# Fitting a minibinder to a GrpB family protein

The surface this binder covers is mostly helical, a stretch of hydrophobic side chains bordered by charged ones, next to a pocket lined with lysine and arginine. It belongs to a GrpB family protein from Hymenobacter sp. The 65-residue binder lays two helices and their connecting loop across the helical face and feeds its acidic C-terminal tail into the pocket.

Target sequence: MINETDIIELAPYSPDYPQRYAAEVGRLQPVLSPMVPVFHHVGSTAVPGLAAKPTIDIAASVTEFPLPPTLTAVLEQLGYLYWADNPAADYQLFIKGVPRTHHLHVYGPHSARLRDKLVFRDFLRRKPEVAAAYELLKYQLAAGFRTDREGYTEGKTAFVRQILHLAHQL

Starting binder: MKKLTEEEKFDKIRKHLKHIKYDLELDTLILGKEIVLGMIEYDLEGIDTILKNGEGPDYDYDDSY

The two are predicted to dock like this:
Amino acid sequence: MINETDIIELAPYSPDYPQRYAAEVGRLQPVLSPMVPVFHHVGSTAVPGLAAKPTIDIAASVTEFPLPPTLTAVLEQLGYLYWADNPAADYQLFIKGVPRTHHLHVYGPHSARLRDKLVFRDFLRRKPEVAAAYELLKYQLAAGFRTDREGYTEGKTAFVRQILHLAHQL
Amino acid sequence: MKKLTEEEKFDKIRKHLKHIKYDLELDTLILGKEIVLGMIEYDLEGIDTILKNGEGPDYDYDDSY
């Protein structure tokens, strides 16, 4: 996954993203129902007009975290490969598709990481001019770090931190 | 944080400098000077950590922003 020749490419926003999110949640809901999931569309595909890698990021808040192995096995039947090497302890990542079509991010109750994603998403939804600046930055990073996911991701982190800091002041 | 070889230190510092270059190209009329300076400070802090401790930040692969 991370050791593949992975090229960072952005696509223009597609008006189909909300429908693709909803369709996949429809597939996930019955599988995760024992955990009383609450789903959110997160990431750049959740911000109208914002260019993004065309991967639908789905967040699920669940009552028991981490997910039991029986549920991860059922997610694998839907095509979601669990990323076991995640260094962070506060979320699980499942990846669907080649090339990637969906990411499922699973959080326990009261996750600060999920809260920050919702705050960031909502800020960009309300401020299209800031979303456009983020888009410009992402295009620059994709060009400058074309095969360097770490360099790309770290460059975005600086922007995300500033937006979250600003959002907490308002 | 992990200990870095000398070559890894130079590579990571070059990445931070490249990030700062891109930060300087952002429209301060839209974002405001404080946001852009804060982004630059993030990268300067990264460089300082490498030079002081010989360590780099953990990469957690959370690319969902």

All structures and binding effects here are inferred by computation, not observed. Each candidate makes its replacements in the working design, the highest-ranked binder up to that point, and is compared with it.

## The helices and the tail

Problem: What happens with p.Leu26Tyr in the connecting loop and p.Tyr42Lys in the second helix?

Solution: The candidate ranks far worse and is dropped. Binder Leu26 had rested against target Leu137, and Tyr42 across target Thr157, Ala158 and Arg161. Lysine beside that arginine may be a poor substitute for a flat ring, but the new complex cannot be modelled reliably.

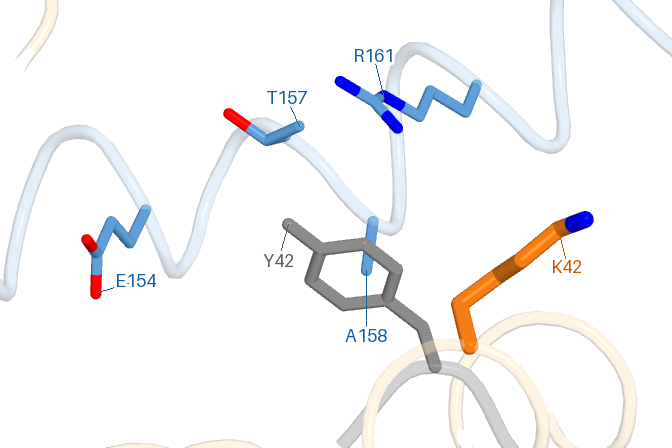
The p.Tyr42Lys site near target Thr157, Ala158 and Arg161, with the old side chain gray, the new one orange and target residues blue. In every panel, a dashed line is a polar contact in that particular model; only those that persist from model to model count as bonds in the text.

Problem: How does the binder fare with p.His19Gly in the first helix and p.Tyr59Asp in the tail?

Solution: The modelled interaction gets much weaker, so the starting design stays. Glycine gives up histidine's contacts with target Phe145, Glu154 and Gly155, and its hydrogen bond to the Gly151 backbone. Binder Asp59 puts negative charge near target Glu150, where tyrosine had packed. Either change could be costly.

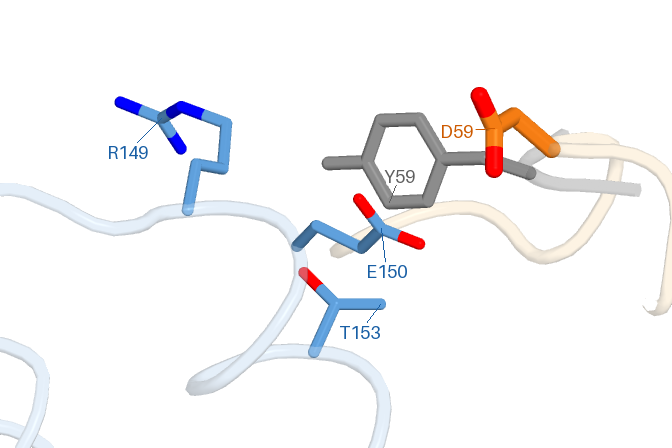
The p.Tyr59Asp site with target Arg149, Glu150 and Thr153.

Problem: What about p.Met39Phe with p.Tyr42Lys, both in the second helix?

Solution: This pair ranks far worse and is discarded. Binder Met39 had fitted against target Ala158, Phe159 and Gln162, where a rigid ring may be harder to accommodate than a flexible chain. With no dependable pose, and Tyr42 also gone, that remains a guess.

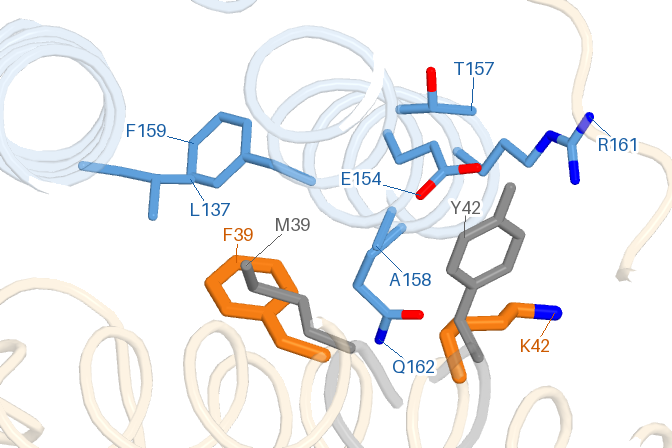
The p.Met39Phe and p.Tyr42Lys sites with target Ala158, Phe159, Arg161 and Gln162.

Problem: What do p.Asp62Glu and p.Tyr65Asp do at the end of the tail?

Solution: They weaken the modelled interaction and are not kept. Binder Glu62 retains the salt bridges to target Arg113 and Lys117 and adds hydrogen bonds to His105 and Tyr107. Binder Asp65 pairs with target Lys138 and Lys156, but abandons tyrosine's packing against Lys117, Phe120 and Val160. The new polar contacts apparently cannot make up for the lost ring and the rearranged tail.

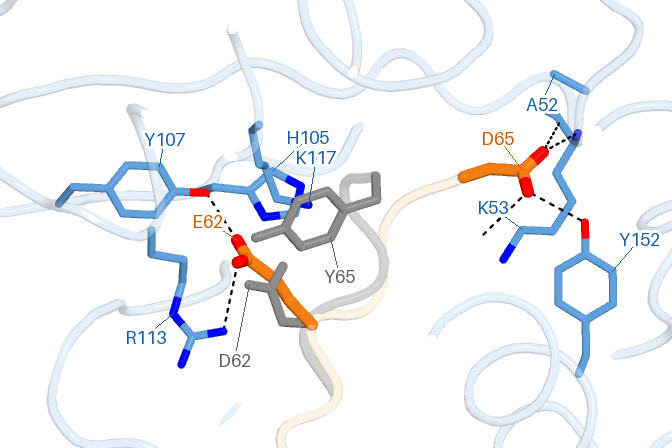
The p.Tyr65Asp and p.Asp62Glu sites, with the old binder laid onto the new pose, near target Lys53, His105, Tyr107, Arg113 and Lys117.

Problem: Where does p.Met39Phe lead when paired with p.Tyr65Leu?

Solution: To a far worse rank, leaving the starting design in place. Leucine is hydrophobic but lacks the broad ring that lay against target Phe120. The binder's placement is too uncertain to read, and the change at position 39 could equally be responsible.

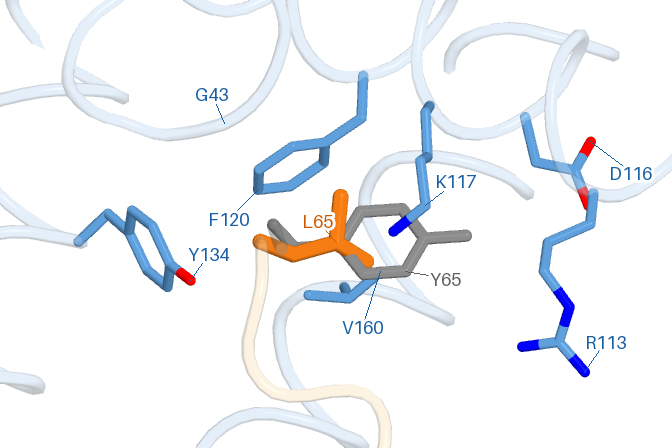
The p.Tyr65Leu site with target Lys117, Phe120, Tyr134 and Val160.

## Around target Phe145 and along the rim

Problem: What follows from p.His19Tyr in the first helix and p.Gly56Tyr in the tail?

Solution: The candidate ranks better and becomes the working design. Binder Tyr19 keeps histidine's contacts, including the hydrogen bond to the target Gly151 backbone, and also reaches Leu141. Binder Tyr56 lies against target Glu154, where glycine made no lasting contact. Both rings cover more surface, so either or both may explain the gain.

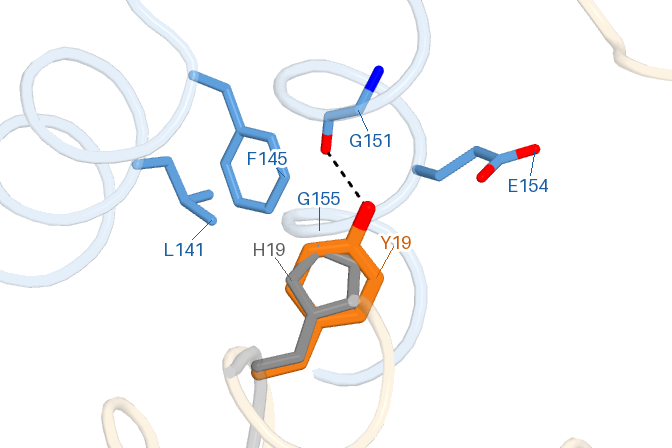
The p.His19Tyr site with target Leu141, Phe145, Gly151, Glu154 and Gly155.

Problem: How do p.Ile30Tyr in the connecting loop and p.Asp62Gln in the tail compare?

Solution: The rank is about level, and neither is adopted. Binder Tyr30 only grazes target Glu129, which isoleucine had leaned on. Binder Gln62 trades the salt bridges to target Arg113 and Lys117 for contacts with Trp83 and Leu93 and a hydrogen bond to Arg100. The tail seems to have more than one way to settle.

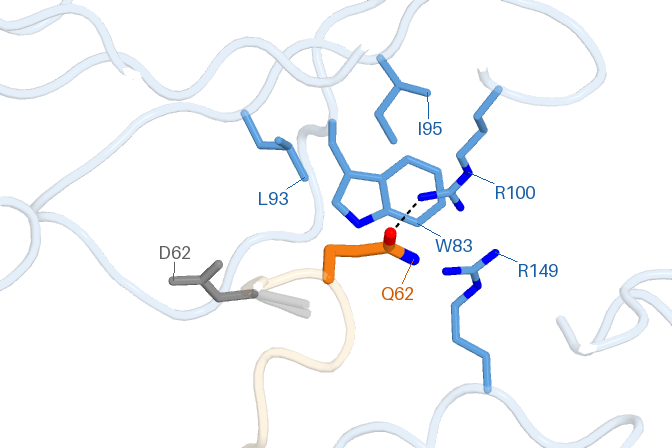
The p.Asp62Gln site, with the old binder laid onto the new pose, near target Trp83, Leu93 and Arg100.

Problem: What is the effect of p.Asp23His and p.Ile35Thr, one in each helix?

Solution: The modelled interaction gets stronger, and both are carried forward. Binder His23 only brushes target Leu137, Gly155 and Ala158, while Thr35 settles against target Gln162, which isoleucine had skimmed. Binder Leu26 and Ile30 also gain contacts with target Phe159 and Val130, respectively. Removing a charge beside a hydrophobic patch may help the loop sit closer, though neither replacement is tested alone.

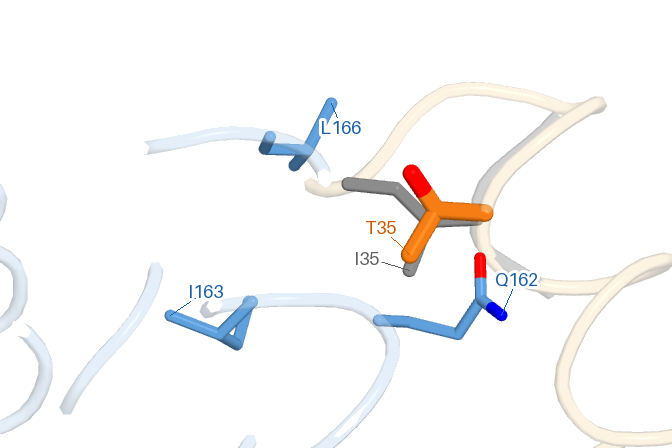
The p.Ile35Thr site with target Gln162, Ile163 and Leu166.

Problem: Do p.Glu25Ala and p.Thr35Leu, again one in each helix, change anything?

Solution: The rank hardly moves, and the working design stands. Binder Ala25 cannot make glutamate's hydrogen bond to target Gln140, while Leu35 meets target Gln162 as threonine does. Neither that bond nor threonine's hydroxyl appears essential.

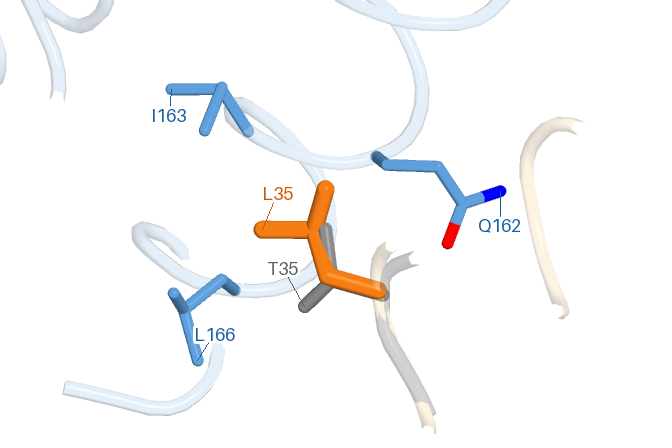
The p.Thr35Leu site with target Gln162, Ile163 and Leu166.

Problem: What comes of p.Lys18Arg in the first helix and p.Asp60Val in the tail?

Solution: The modelled interaction is essentially unchanged, so neither is kept. Binder Arg18 copies lysine's contact with target Phe145 and its hydrogen bond to the Gly144 backbone. Binder Val60 loses the salt bridge to target Arg113 and just skims Pro87. That bridge may be dispensable because binder Asp62 also pairs with Arg113.

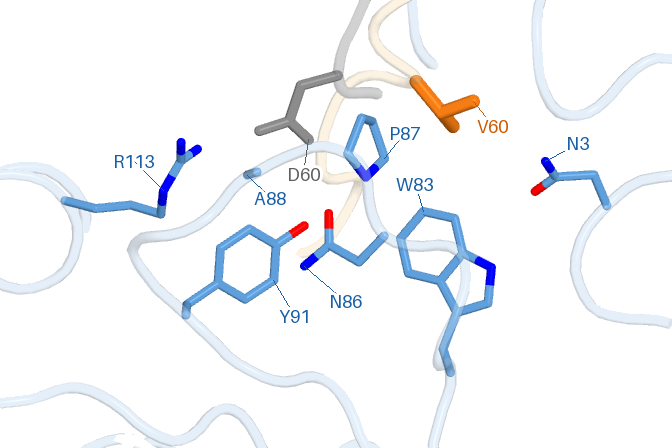
The p.Asp60Val site with target Pro87, Tyr91 and Arg113.

## The aromatic contacts and the connecting loop

Problem: What if p.Tyr19His and p.Tyr56Gly restore the starting residues at these positions?

Solution: The candidate ranks worse, and both tyrosines stay. Binder His19 still bonds to the target Gly151 backbone but falls short of Leu141, and Gly56 loses tyrosine's packing and hydrogen bond with target Glu154. This confirms the pair's computed value without separating its members.

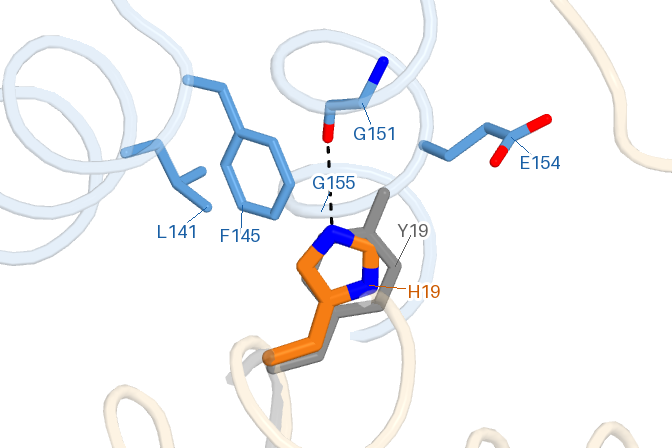
The p.Tyr19His site with target Leu141, Phe145, Gly151 and Glu154.

Problem: And what of p.Tyr19Ser with p.Tyr56Ser?

Solution: The modelled interaction gets weaker, and the serines are set aside. Binder Ser19 makes only glancing contact around target Leu141 and Phe145, and Ser56 has no stable partner. Serine offers a hydroxyl as tyrosine does, so the missing feature is probably the ring's bulk and reach.

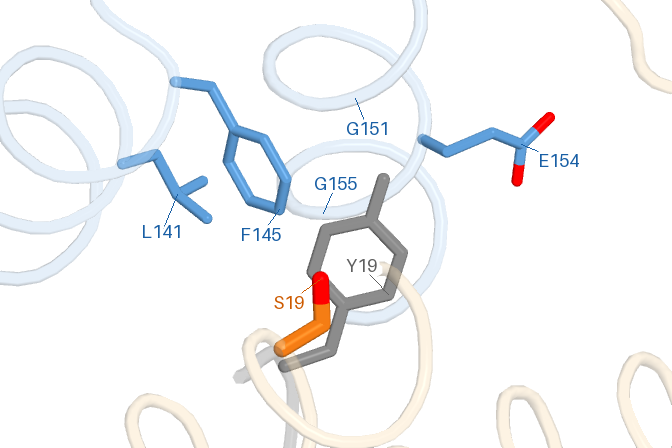
The p.Tyr19Ser site with target Leu141, Phe145, Gly151 and Gly155.

Problem: How do p.Ile30Met in the connecting loop and p.Tyr61Phe in the tail perform?

Solution: They rank about even with the working design, which is retained. Binder Met30 shifts from target Glu129 and Val130 to Ala132 and Ala133. Binder Phe61, lacking the hydroxyl that bonded to target Glu150, rests against Trp83 and Pro87 instead. Each seems to exchange one modest contact surface for another.

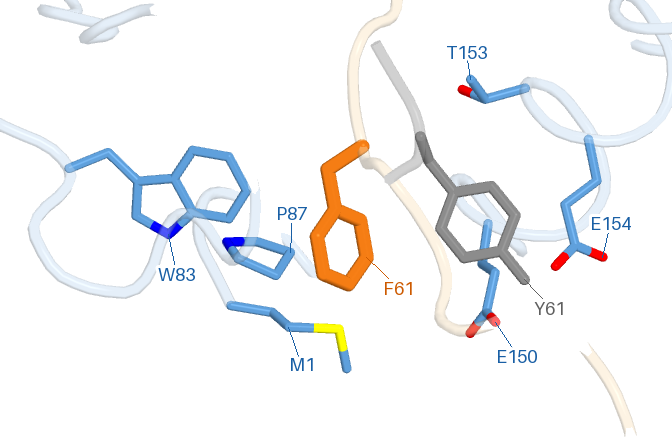
The p.Tyr61Phe site with target Trp83, Pro87 and Glu150.

Problem: What happens with p.Tyr22Thr in the first helix and p.Leu31Gly in the connecting loop?

Solution: The result ranks worse and goes no further. Binder Thr22 stays against target Gln140 and picks up Leu137, but loses Leu141. Binder Gly31 vacates the hydrophobic patch of target Val130, Ala133 and Phe159. Neighboring binder residues Leu29 and Ile30 move onto target Ala133, but apparently do not make up for the lost bulk.

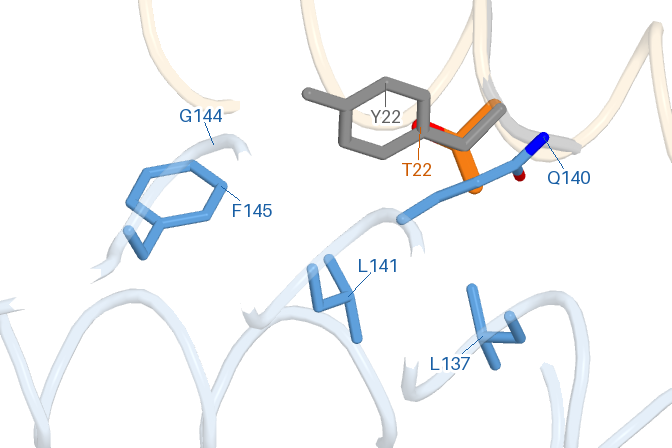
The p.Tyr22Thr site with target Leu137, Gln140 and Leu141.

## The edges of the two helices

Problem: What does reversing charge in the first helix, with p.Lys15Glu and p.Lys18Glu, do?

Solution: The rank stays about the same, and the lysines remain. Binder Glu15 still touches target Phe145, but the salt bridge to Asp148 gives way to like charges near Asp148 and Glu154. Binder Glu18 loses the hydrogen bond to the target Gly144 backbone. The contacts would suggest a penalty and do not explain its absence.

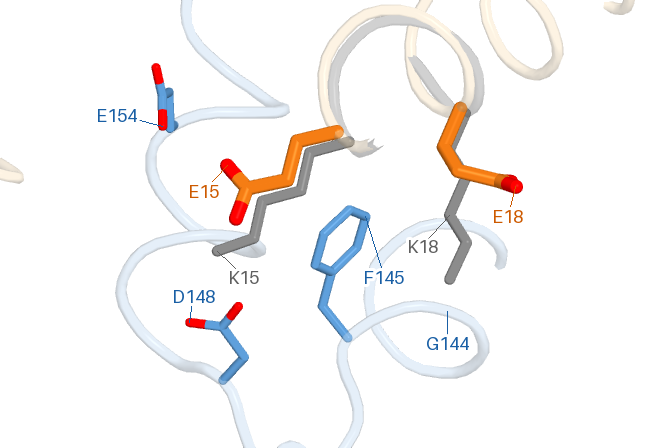
The p.Lys15Glu and p.Lys18Glu sites with target Gly144, Phe145, Asp148 and Glu154.

Problem: How does the first helix take p.Lys15Tyr together with p.Tyr19Gln?

Solution: The modelled interaction gets far weaker, and the pair is rejected. Binder Tyr15 gives up the salt bridge to target Asp148 but covers Phe145, Gly151 and Glu154 and bonds to the target backbone. Binder Gln19 only brushes target Leu141, Phe145 and Gly155. A ring one turn away seemingly cannot stand in for the one at position 19, although Tyr15 may carry its own cost.

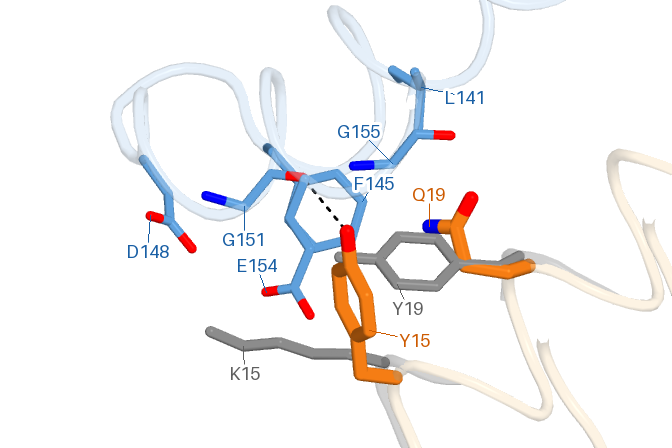
The p.Lys15Tyr and p.Tyr19Gln sites with target Leu141, Phe145, Asp148 and Gly151.

Problem: What results from p.Tyr42Lys with p.Asp43Gly in the second helix?

Solution: This candidate ranks worse and is not adopted. Binder Lys42 keeps contact with target Ala158 but loses Thr157 and Arg161. Position 43 has no lasting target contact either way, though glycine may loosen the helix. Every candidate with Lys42 has ranked lower, which suggests the ring matters, but each also carries another replacement.

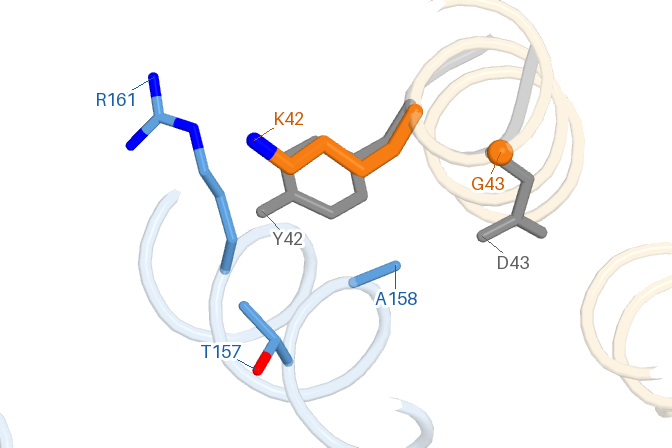
The p.Tyr42Lys and p.Asp43Gly sites with target Thr157, Ala158 and Arg161.

Problem: What do p.Lys18Gln in the first helix and p.Gly46Leu in the second bring?

Solution: The candidate ranks better and takes over as the working design. Binder Gln18 stays against target Phe145 but drops the hydrogen bond to the Gly144 backbone, while binder Tyr22 gains one to the target Gln140 backbone. Binder Leu46, like the glycine before it, does not engage the target. The contacts explain little here, though leucine favors helices more than glycine and may steady the binder.

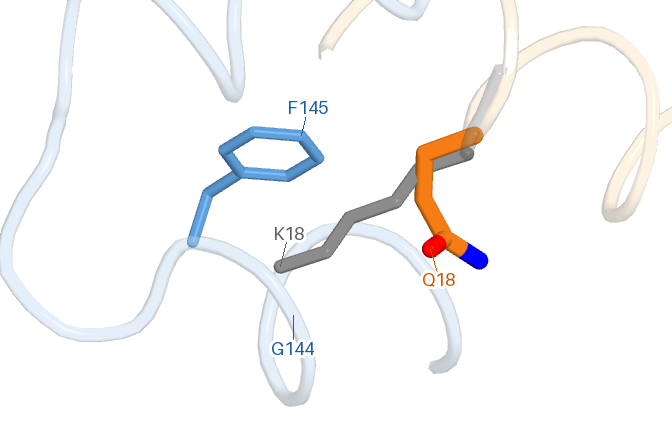
The p.Lys18Gln site with target Gly144 and Phe145.

## What this surface asks of a binder

That last candidate is the best overall. It ranks far better than the start, with a confidently predicted interface, and carries p.Lys18Gln, p.His19Tyr, p.Asp23His, p.Ile35Thr, p.Gly46Leu and p.Gly56Tyr.

Final binder: MKKLTEEEKFDKIRKHLQYIKYHLELDTLILGKETVLGMIEYDLELIDTILKNGEYPDYDYDDSY

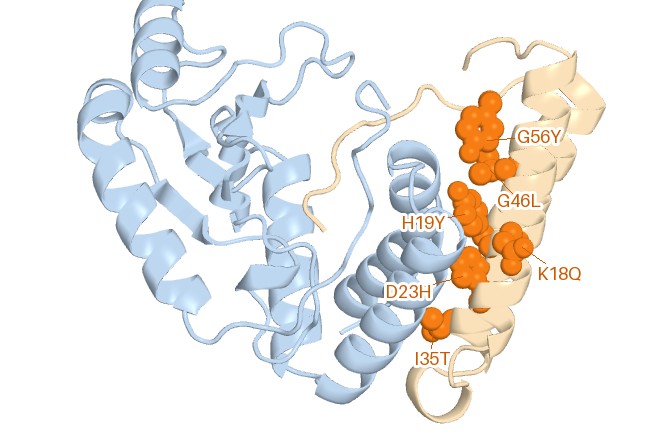
The whole final complex, with the target pale blue, the binder pale orange and side chains that differ from the start as orange spheres.

Because the replacements come in pairs, preferences at single positions are inferences. The predictions favor tyrosine at binder position 19, spanning target Leu141, Phe145 and Gly155, together with tyrosine at 56 against target Glu154. They also favor keeping binder Tyr22 beside target Leu141, Tyr42 across Thr157 to Arg161, Tyr59 by Glu150 and Thr153, and Tyr65 against Phe120 and Val160. Between these rings, binder Leu26, Leu31 and Met39 supply aliphatic side chains around target Phe159.

The tail's aspartates suit the basic pocket, yet designs lacking the charge at binder position 60 or 62 hold their rank. Positions 15, 18, 25, 30, 35 and 61 also look tolerant, and leucine at 46 may help from outside the interface.

What the predictions disfavor is exchanging the central rings for small or charged residues, stripping the side chain from position 31, or crowding positions 26 and 39 with aromatics. On this target, well-placed packing is expected to count for more than extra salt bridges.